Scientist: The target is a helix-turn-helix protein from Clostridium sp. KNHs216: MGNNSFIRIPYGGENAIMQKATKAGDNVYYLARMKAAEYNDQLNSREGAAQIVCIERTRLANIELGNINPYPEEVNLMANIYNAPELVNYYCSSQCPLGCGRVDRLSPRNLESAALKIGRLTRHIDEIAQVVSDIAEDGQITQEERPAFEESMKQLLALKTSIEELLLVAEHT

The starting design is an 83-residue minibinder: SEKRRLFRIFMRAAEQFAAVKQMEDPEERRRAMEALLRRVRAFIRDAREYLREVTVGTRQLRSELAHMERVERYLERELARLQ

Backbone model:
């Protein structure tokens, strides 16, 4: 008997479940479609969207509910059709076996927010680079050097992410 | 901007492609495929021109171009079979 016992909540009744049908409401593919529908009415319904993105309607519904993951080519078309390049990053960082744990999830940002973040993180870039250079000069990282090295790598990863977030803004049409 | 114009053409082509796949009348479908092929070829030409000079913010457009190149090949094969 097919049921959604994994979604069942130990509180409230059916009204609470109906009011918290946010699984689709939080899904990035659904949210991207709804945003795109503001400028293309055919995307307002799954029937209309399914025709354009070349995904069967029921399958699209299951993707948007989080019941299944899309194929890479489906993500590509949704990202293009919805003008939502962030979907590719979401797929690669969160759903693709190759990317999970290897590709950082980016936060979609407007231009102003992205510029502020990268500006803050680059203010001390020379100092960060010097710490890494000094530690690596010996060719090895000692136990005493490890905390400073790890802190510097954390800062460099934050900068890398901020750069990618700014470049993502440039992908929007 | 040129990027926005190319996106609108891409969207129109994608909509036309979906419509063509639903057509049952062979002559109507053939005429629609010929019209779509002209639009797809125009998109490919203009996208390639844009990409010769612009290198930033082009990942989406390159993906769109690759898709339209596949649609072009599909349409060419389908139209050849109808001759």
């Amino acid at each position: 008997m097919g049921n959604n016992s994994f979604i069942r909540i130990p509180y409230g009744g059916e009204n609470a479940i109906m009011q918290k049908a946010t699984k689709a409401g939080d899904n990035v593919y659904y949210l991207a479609r709804m945003k795109a529908a503001e400028y293309n009415d055919q995307l307002n319904s799954r029937e209309g969207a399914a025709q354009i993105v070349c995904i069967e309607r029921t399958r699209l519904a299951n993707i948007e509910l989080g019941n299944i993951n899309p194929y890479p080519e489906e993500v590509n078309l949704m990202a293009n059709i919805y003008n939502a390049p962030e979907l590719v990053n979401y797929y690669c960082s969160s759903q693709c076996p190759l990317g999970c744990g290897r590709v950082d999830r980016l936060s979609p940002r407007n231009l102003e927010s992205a510029a502020l973040k990268i500006g803050r993180l680059t203010r001390h870039i020379d100092e960060i680079a010097q710490v890494v250079s000094d530690i690596a000069e010996d060719g090895q990282i000692t136990q005493e050097e490890r905390p400073a090295f790890e802190e510097s790598m954390k800062q460099l990863l934050a900068l890398k992410t901020s750069i990618e977030e700014l470049l993502l803004v440039a992908e929007h049409t | 901007s040129e990027k926005r114009r190319l996106f609108r053409i891409f969207m129109r082509a994608a909509e036309q492609f979906a419509a063509v796949k639903q057509m049952e009348d062979p002559e109507e479908r053939r005429r629609a495929m010929e019209a779509l092929l002209r639009r797809v070829r125009a998109f490919i030409r203009d996208a390639r021109e844009y990409l010769r000079e612009v290198t930033v913010g082009t990942r989406q457009l390159r993906s769109e171009l690759a898709h339209m190149e596949r649609v072009e090949r599909y349409l060419e094969r389908e139209l050849a079979r109808l001759q």

Where do they meet?

Colleague: The binder's helix 1 lies against target Asn40, Gln51, Asn80, Ile81 and Asn83, and reaches Ala170 and Thr173. Helix 3 and the loop before it meet the target's Asn76 to Pro85 stretch and Glu171. All structures and outcomes here are model predictions, untested by experiment.

Scientist: The first trial is Gln60Leu, in binder helix 3. The glutamine hydrogen-bonds to target Ala79's backbone, rests on Pro85, and bonds through its own backbone to Glu171. What happens?

Colleague: It ranks worse. Leucine touches target Ala79, Asn80 and Asn83, but both hydrogen bonds go, and the new packing apparently doesn't compensate.

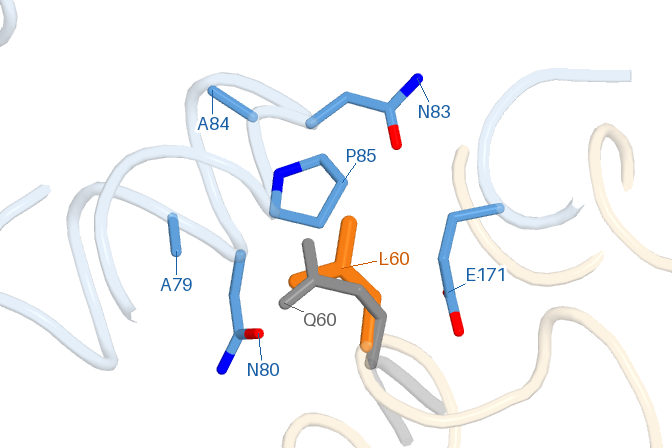
Gln60Leu near target Ala79, Asn80, Asn83, Pro85 and Glu171, with the old side chain gray, the new one orange and target residues blue. Each close-up shows one of several predicted models, with close polar atoms joined by dashes; the text follows the consensus of the predictions, so the two can differ.

Scientist: Back on the starting design, what about Phe7Tyr, Gln22Arg and His67Gln together? In helix 1, Phe7 touches target Asn83 and Thr173, while Gln22 has no lasting contact. His67, in helix 3, leans on target Leu77.

Colleague: That ranks better and becomes the working design. Each replacement adds a hydrogen bond to the target: Tyr7 to Ile81's backbone, Arg22 to Gln51, and Gln67 to Asn80. Binder Met11 also reaches target Ile52. The extra bonds plausibly help, but no single replacement can take the credit.

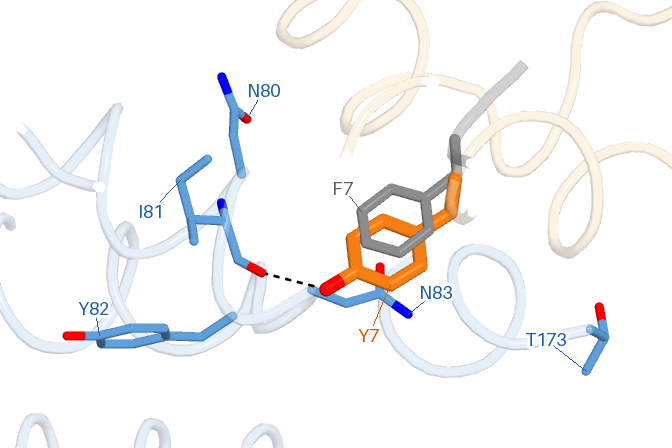
Phe7Tyr beside target Asn80, Ile81, Tyr82, Asn83 and Thr173.

Scientist: And Ser63Asn? This helix 3 serine hydrogen-bonds to target Asn76 and Asn80.

Colleague: The design ranks worse. Asparagine keeps both bonds, but binder Gln67, a turn away, loses target Leu77 and Asn80. The larger side chain may disturb its neighbor.

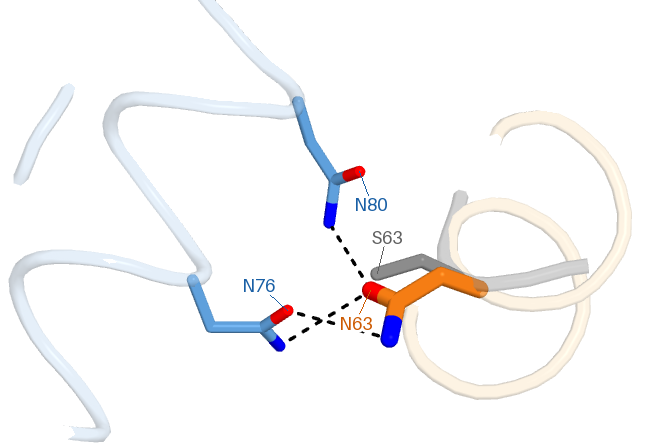
Ser63Asn with target Asn76 and Asn80.

Scientist: What does Gln60Leu do on the working design? The glutamine still contacts target Ala79, Pro85 and Glu171.

Colleague: Here it ranks better and is carried forward. Leucine fits against target Ala79, Asn80, Asn83 and Pro85, and this time the backbone bond to Glu171 survives. The three earlier replacements may seat the helix so that leucine adds packing without sacrificing that bond.

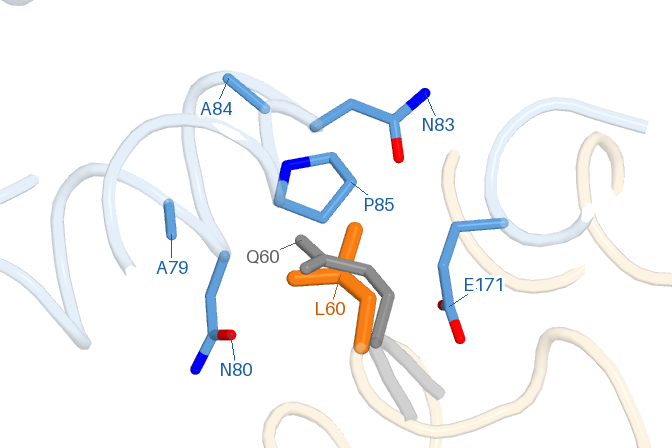
Gln60Leu among target Ala79, Asn80, Asn83, Pro85 and Glu171.

Scientist: Next is Glu64Ile, in helix 3, where the glutamate lies against target Asn80.

Colleague: It ranks far worse. The binder adopts a different pose, with isoleucine touching target Lys160. A branched, nonpolar side chain probably suits the polar surroundings of Asn80 poorly.

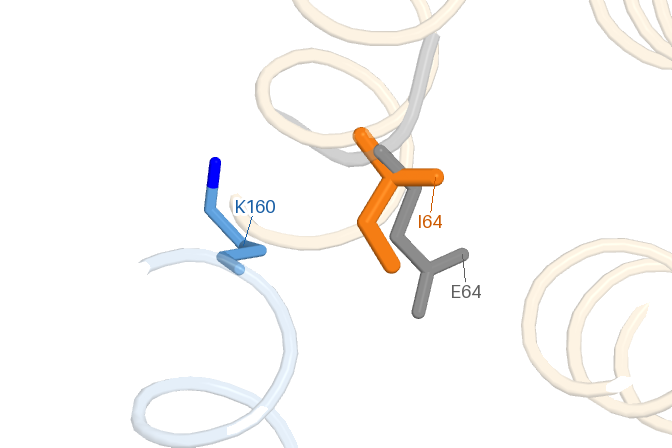
Glu64Ile with target Lys160, the old binder laid onto the new pose.

Scientist: How about Leu60Ile? Leucine has target Ala79, Asn80, Asn83 and Pro85 around it.

Colleague: Isoleucine ranks worse. It keeps the backbone bond to Glu171 and the other packing, but misses Asn83. The two are the same size, so branching nearer the backbone is the likely problem.

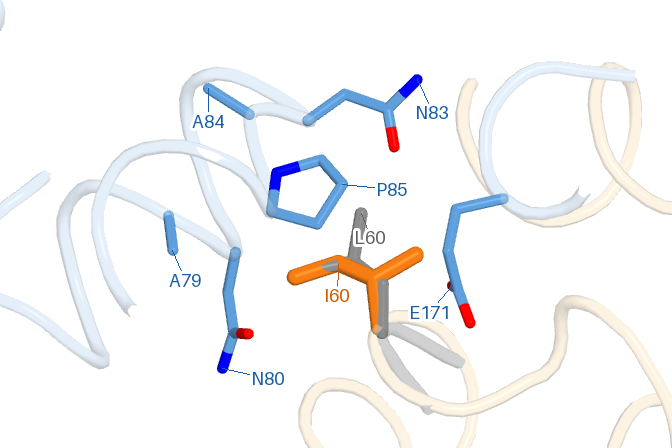
Leu60Ile near target Ala79, Asn80, Asn83 and Pro85.

Scientist: Then Gln67Tyr. The glutamine touches target Leu77 and hydrogen-bonds to Asn80.

Colleague: This ranks worse. Tyrosine retains Leu77 but not the bond, and binder Met11 loses target Asn40 and Leu43. The long ring probably puts its hydroxyl out of position for Asn80.

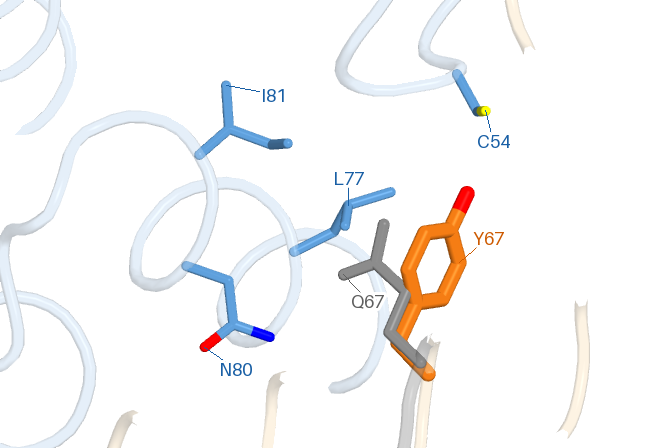
Gln67Tyr with target Cys54, Leu77, Asn80 and Ile81.

Scientist: What if Leu60Met goes into the patch leucine covers, from target Ala79 to Pro85?

Colleague: Methionine ranks worse. Like isoleucine, it misses target Asn83. Binder Met11 also lets go of target Asn40 and Leu43, and binder Gln67 of Leu77. Being hydrophobic seems insufficient without leucine's shape.

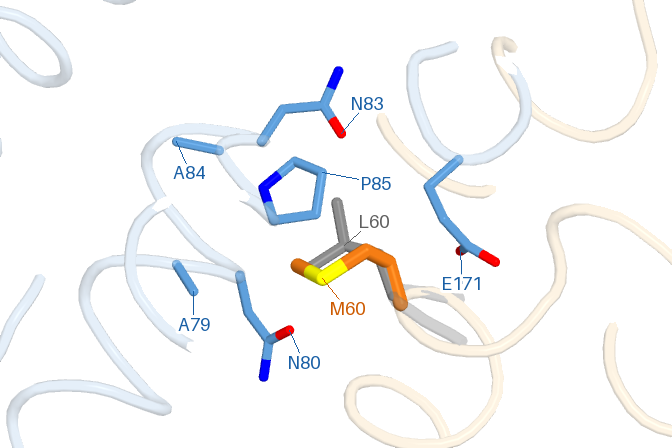
Leu60Met beside target Ala79, Asn80, Asn83 and Pro85.

Scientist: And Leu60Lys, putting a positive charge against those same target residues?

Colleague: It ranks worse too. Lysine touches target Asn80, Asn83 and Pro85 and even hydrogen-bonds to Asn83, so reaching Asn83 isn't enough. Ala79 is lost, as are binder Met11's contacts with Asn40 and Leu43. Partly burying a charge may cost more than the bond returns.

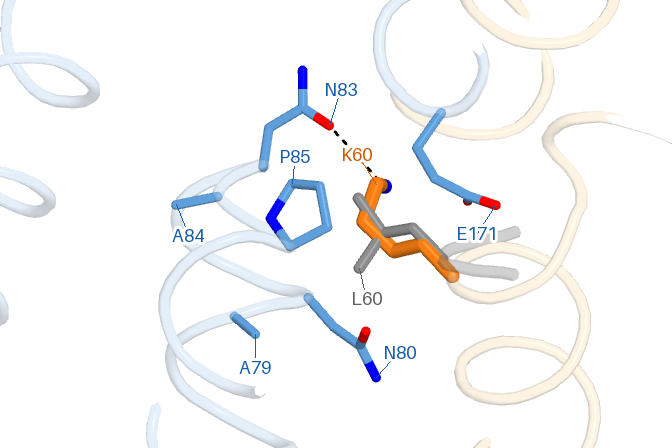
Lysine from Leu60Lys among target Ala79, Asn80, Asn83 and Pro85.

Scientist: Gly57Thr is in the loop before helix 3. The glycine only grazes target Ala170 and Glu171.

Colleague: The variant ranks far worse, with no reliable placement on the target. Glycine may permit a backbone turn or close approach that threonine cannot, positioning binder residues 58 to 60 for their backbone bonds to Glu171.

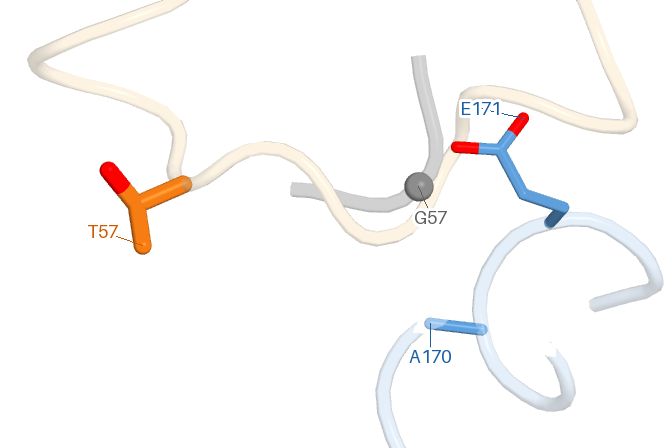
Gly57Thr near target Ala170 and Glu171, the variant laid onto the earlier design's pose.

Scientist: What about Gln67Leu, replacing the amide that sits by target Leu77 and bonds to Asn80?

Colleague: Leucine ranks worse. It touches both residues, but its side chain cannot hydrogen-bond, and binder Met11 again loses target Asn40 and Leu43. As with tyrosine, the missing Asn80 bond is a plausible cause.

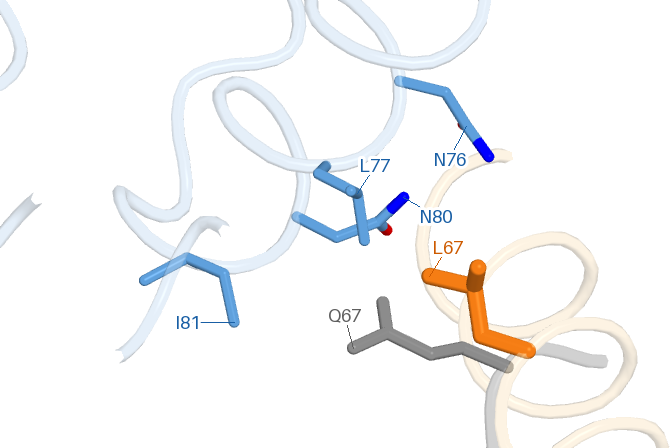
Gln67Leu with target Asn76, Leu77, Asn80 and Ile81.

Scientist: Now Ala14Lys, Glu64Asp and Gln67Asn together. Ala14, in helix 1, just brushes target Ile52 and Ile81. Glu64 touches target Asn80, and Gln67 contacts Leu77 and Asn80.

Colleague: The combination ranks far worse, and no dependable pose emerges. Lysine might crowd the two isoleucines, or the shortened side chains might fall short of Asn80. This trial can't separate those possibilities.

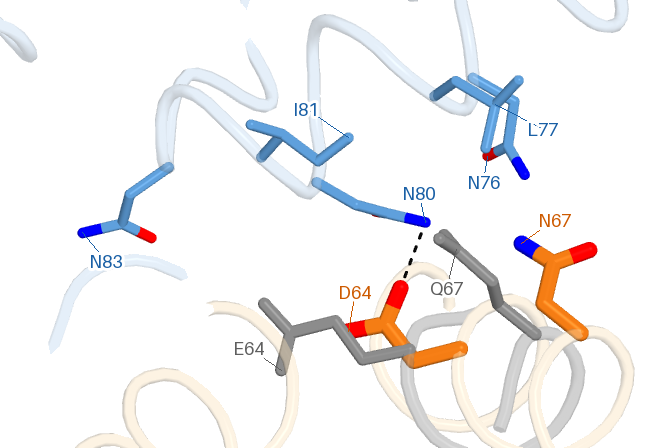
Gln67Asn and Glu64Asp near target Asn76, Leu77, Asn80, Ile81 and Asn83.

Scientist: Consider Arg59Ala, Leu60Lys and Gln67Trp, all in helix 3. Arg59 forms a salt bridge with target Glu164 and contacts Glu171. Leu60 covers the Ala79 to Pro85 patch, and Gln67 meets Leu77 and Asn80.

Colleague: Together they rank worse. Ala59 keeps only its backbone bond to Glu171. Lys60 loses Ala79 and Pro85 while bonding to Thr173, and Trp67 touches only Leu77. Binder Arg4 and Tyr7 gain contact with Thr173, but binder Lys3 loses its bonds to the backbone of Glu171 and Thr173. Leu60Lys already ranks worse alone, so the cost of the other two is unclear.

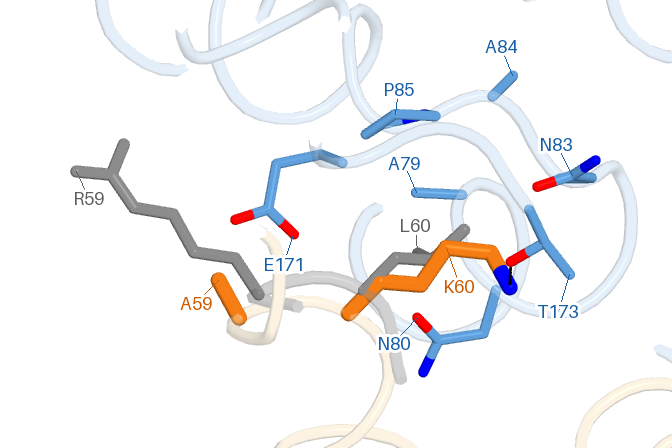
Leu60Lys and Arg59Ala with target Asn80, Asn83, Pro85, Glu171 and Thr173.

Scientist: And Tyr7Glu? The tyrosine lies on target Ile81 and Asn83 and bonds to Ile81's backbone.

Colleague: It ranks far worse, and the binder finds no convincing position. Glutamate lacks the ring and ordinarily can't donate a hydrogen bond to a backbone carbonyl, so it probably fails at both of tyrosine's jobs.

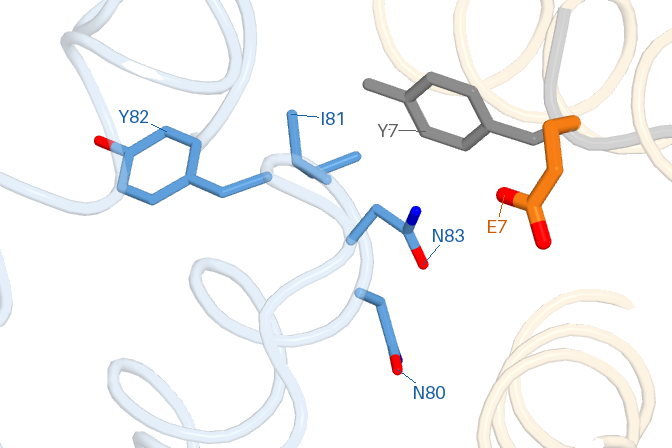
Tyr7Glu beside target Asn80, Ile81, Tyr82 and Asn83.

Scientist: What does Leu60Glu do where leucine meets target Ala79, Asn80, Asn83 and Pro85?

Colleague: That ranks far worse, without a trustworthy pose. A carboxylate would be partly buried near target Glu171, and repulsion could explain why it fares worse than lysine.

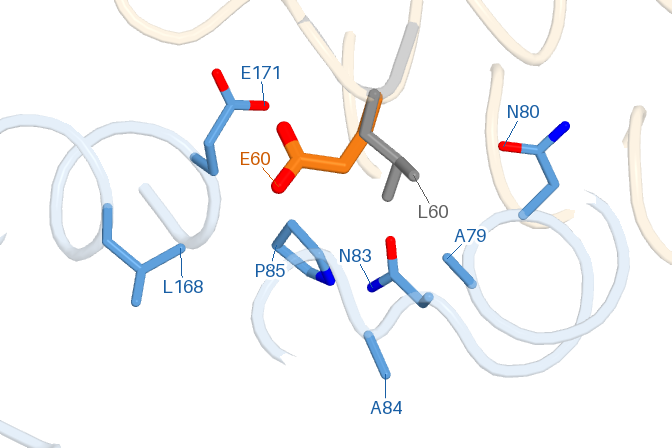
Leu60Glu near target Ala79, Pro85, Leu168 and Glu171, the variant laid onto the earlier design's pose.

Scientist: How about Glu64Gln, at the glutamate resting on target Asn80?

Colleague: It ranks better and joins the working design. Glutamine keeps that contact and adds hydrogen bonds to Asn80's backbone and to Asn83, although binder Leu60 loses Ala79 and Asn80. The amide has glutamate's reach but can also donate hydrogen bonds, which likely explains the gain. Isoleucine offers neither.

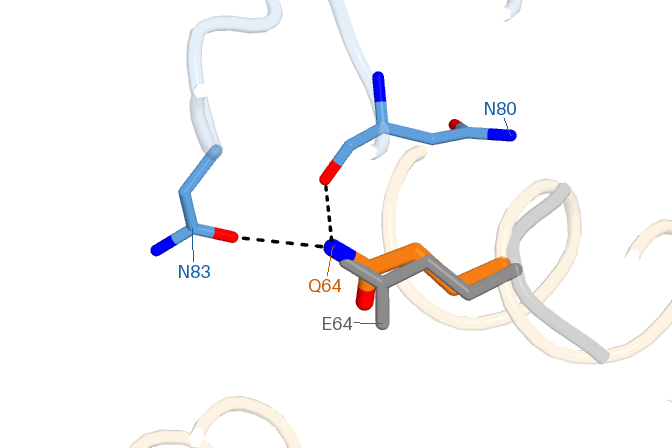
Glu64Gln with target Asn80 and Asn83.

Scientist: Then Gln67His, restoring the starting residue where glutamine touches target Leu77 and bonds to Asn80?

Colleague: It ranks about the same, so glutamine stays. Histidine loses Leu77 but now hydrogen-bonds to Asn80. Since tyrosine and leucine keep Leu77 and rank worse, the bond appears to matter more than the packing.

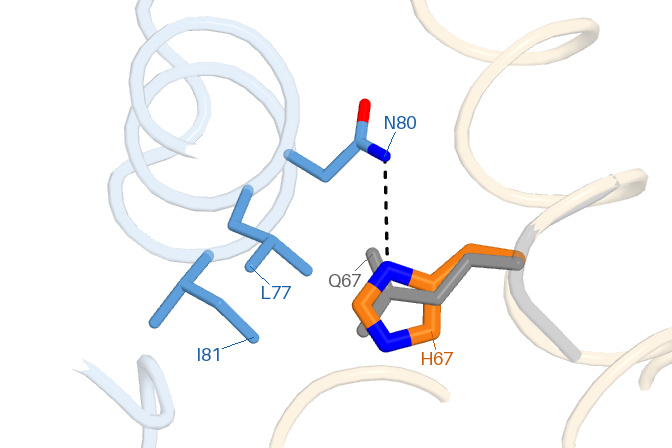
Gln67His beside target Leu77, Asn80 and Ile81.

Scientist: Which design is best overall?

Colleague: The one carrying Phe7Tyr, Gln22Arg, Gln60Leu, Glu64Gln and His67Gln. It ranks far better than the start, and its interface is predicted with confidence. Its sequence is: SEKRRLYRIFMRAAEQFAAVKRMEDPEERRRAMEALLRRVRAFIRDAREYLREVTVGTRLLRSQLAQMERVERYLERELARLQ

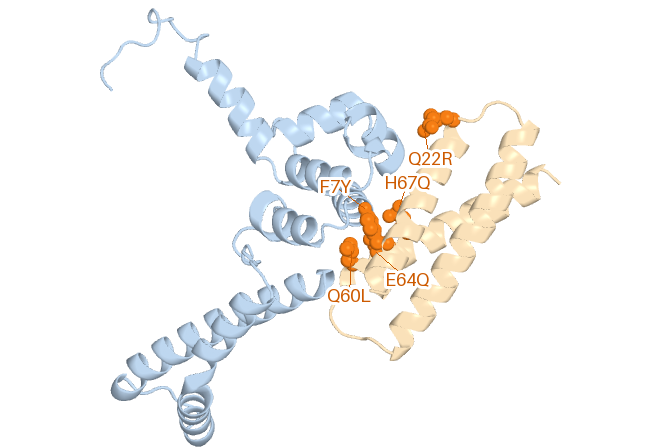
The final complex, with the target pale blue, the binder pale orange and side chains that differ from the start as orange spheres.

Scientist: So what does this target want from a binder?

Colleague: The predictions favor hydrogen-bonding side chains around target Asn80: a small serine at binder position 63, glutamine at 64, and glutamine or histidine at 67. Position 60 prefers leucine against target Asn83 and Pro85, though only with the other replacements in place. Glycine at 57 is favored, just ahead of the backbone bonds to target Glu171.

In helix 1, the best design covers target Ile81 with Tyr7, Phe10 and Met11, reaches Gln51 with Arg22, and bonds to the backbone at the target's end through Lys3. Tyr7 and Arg22 arrive together, so their separate benefits are uncertain.

The predictions weigh most heavily against glutamate at binder positions 7 or 60, threonine at 57 and isoleucine at 64. They also disfavor asparagine at 63, isoleucine, methionine or lysine at 60, and side chains at 67 that give up the bond to target Asn80.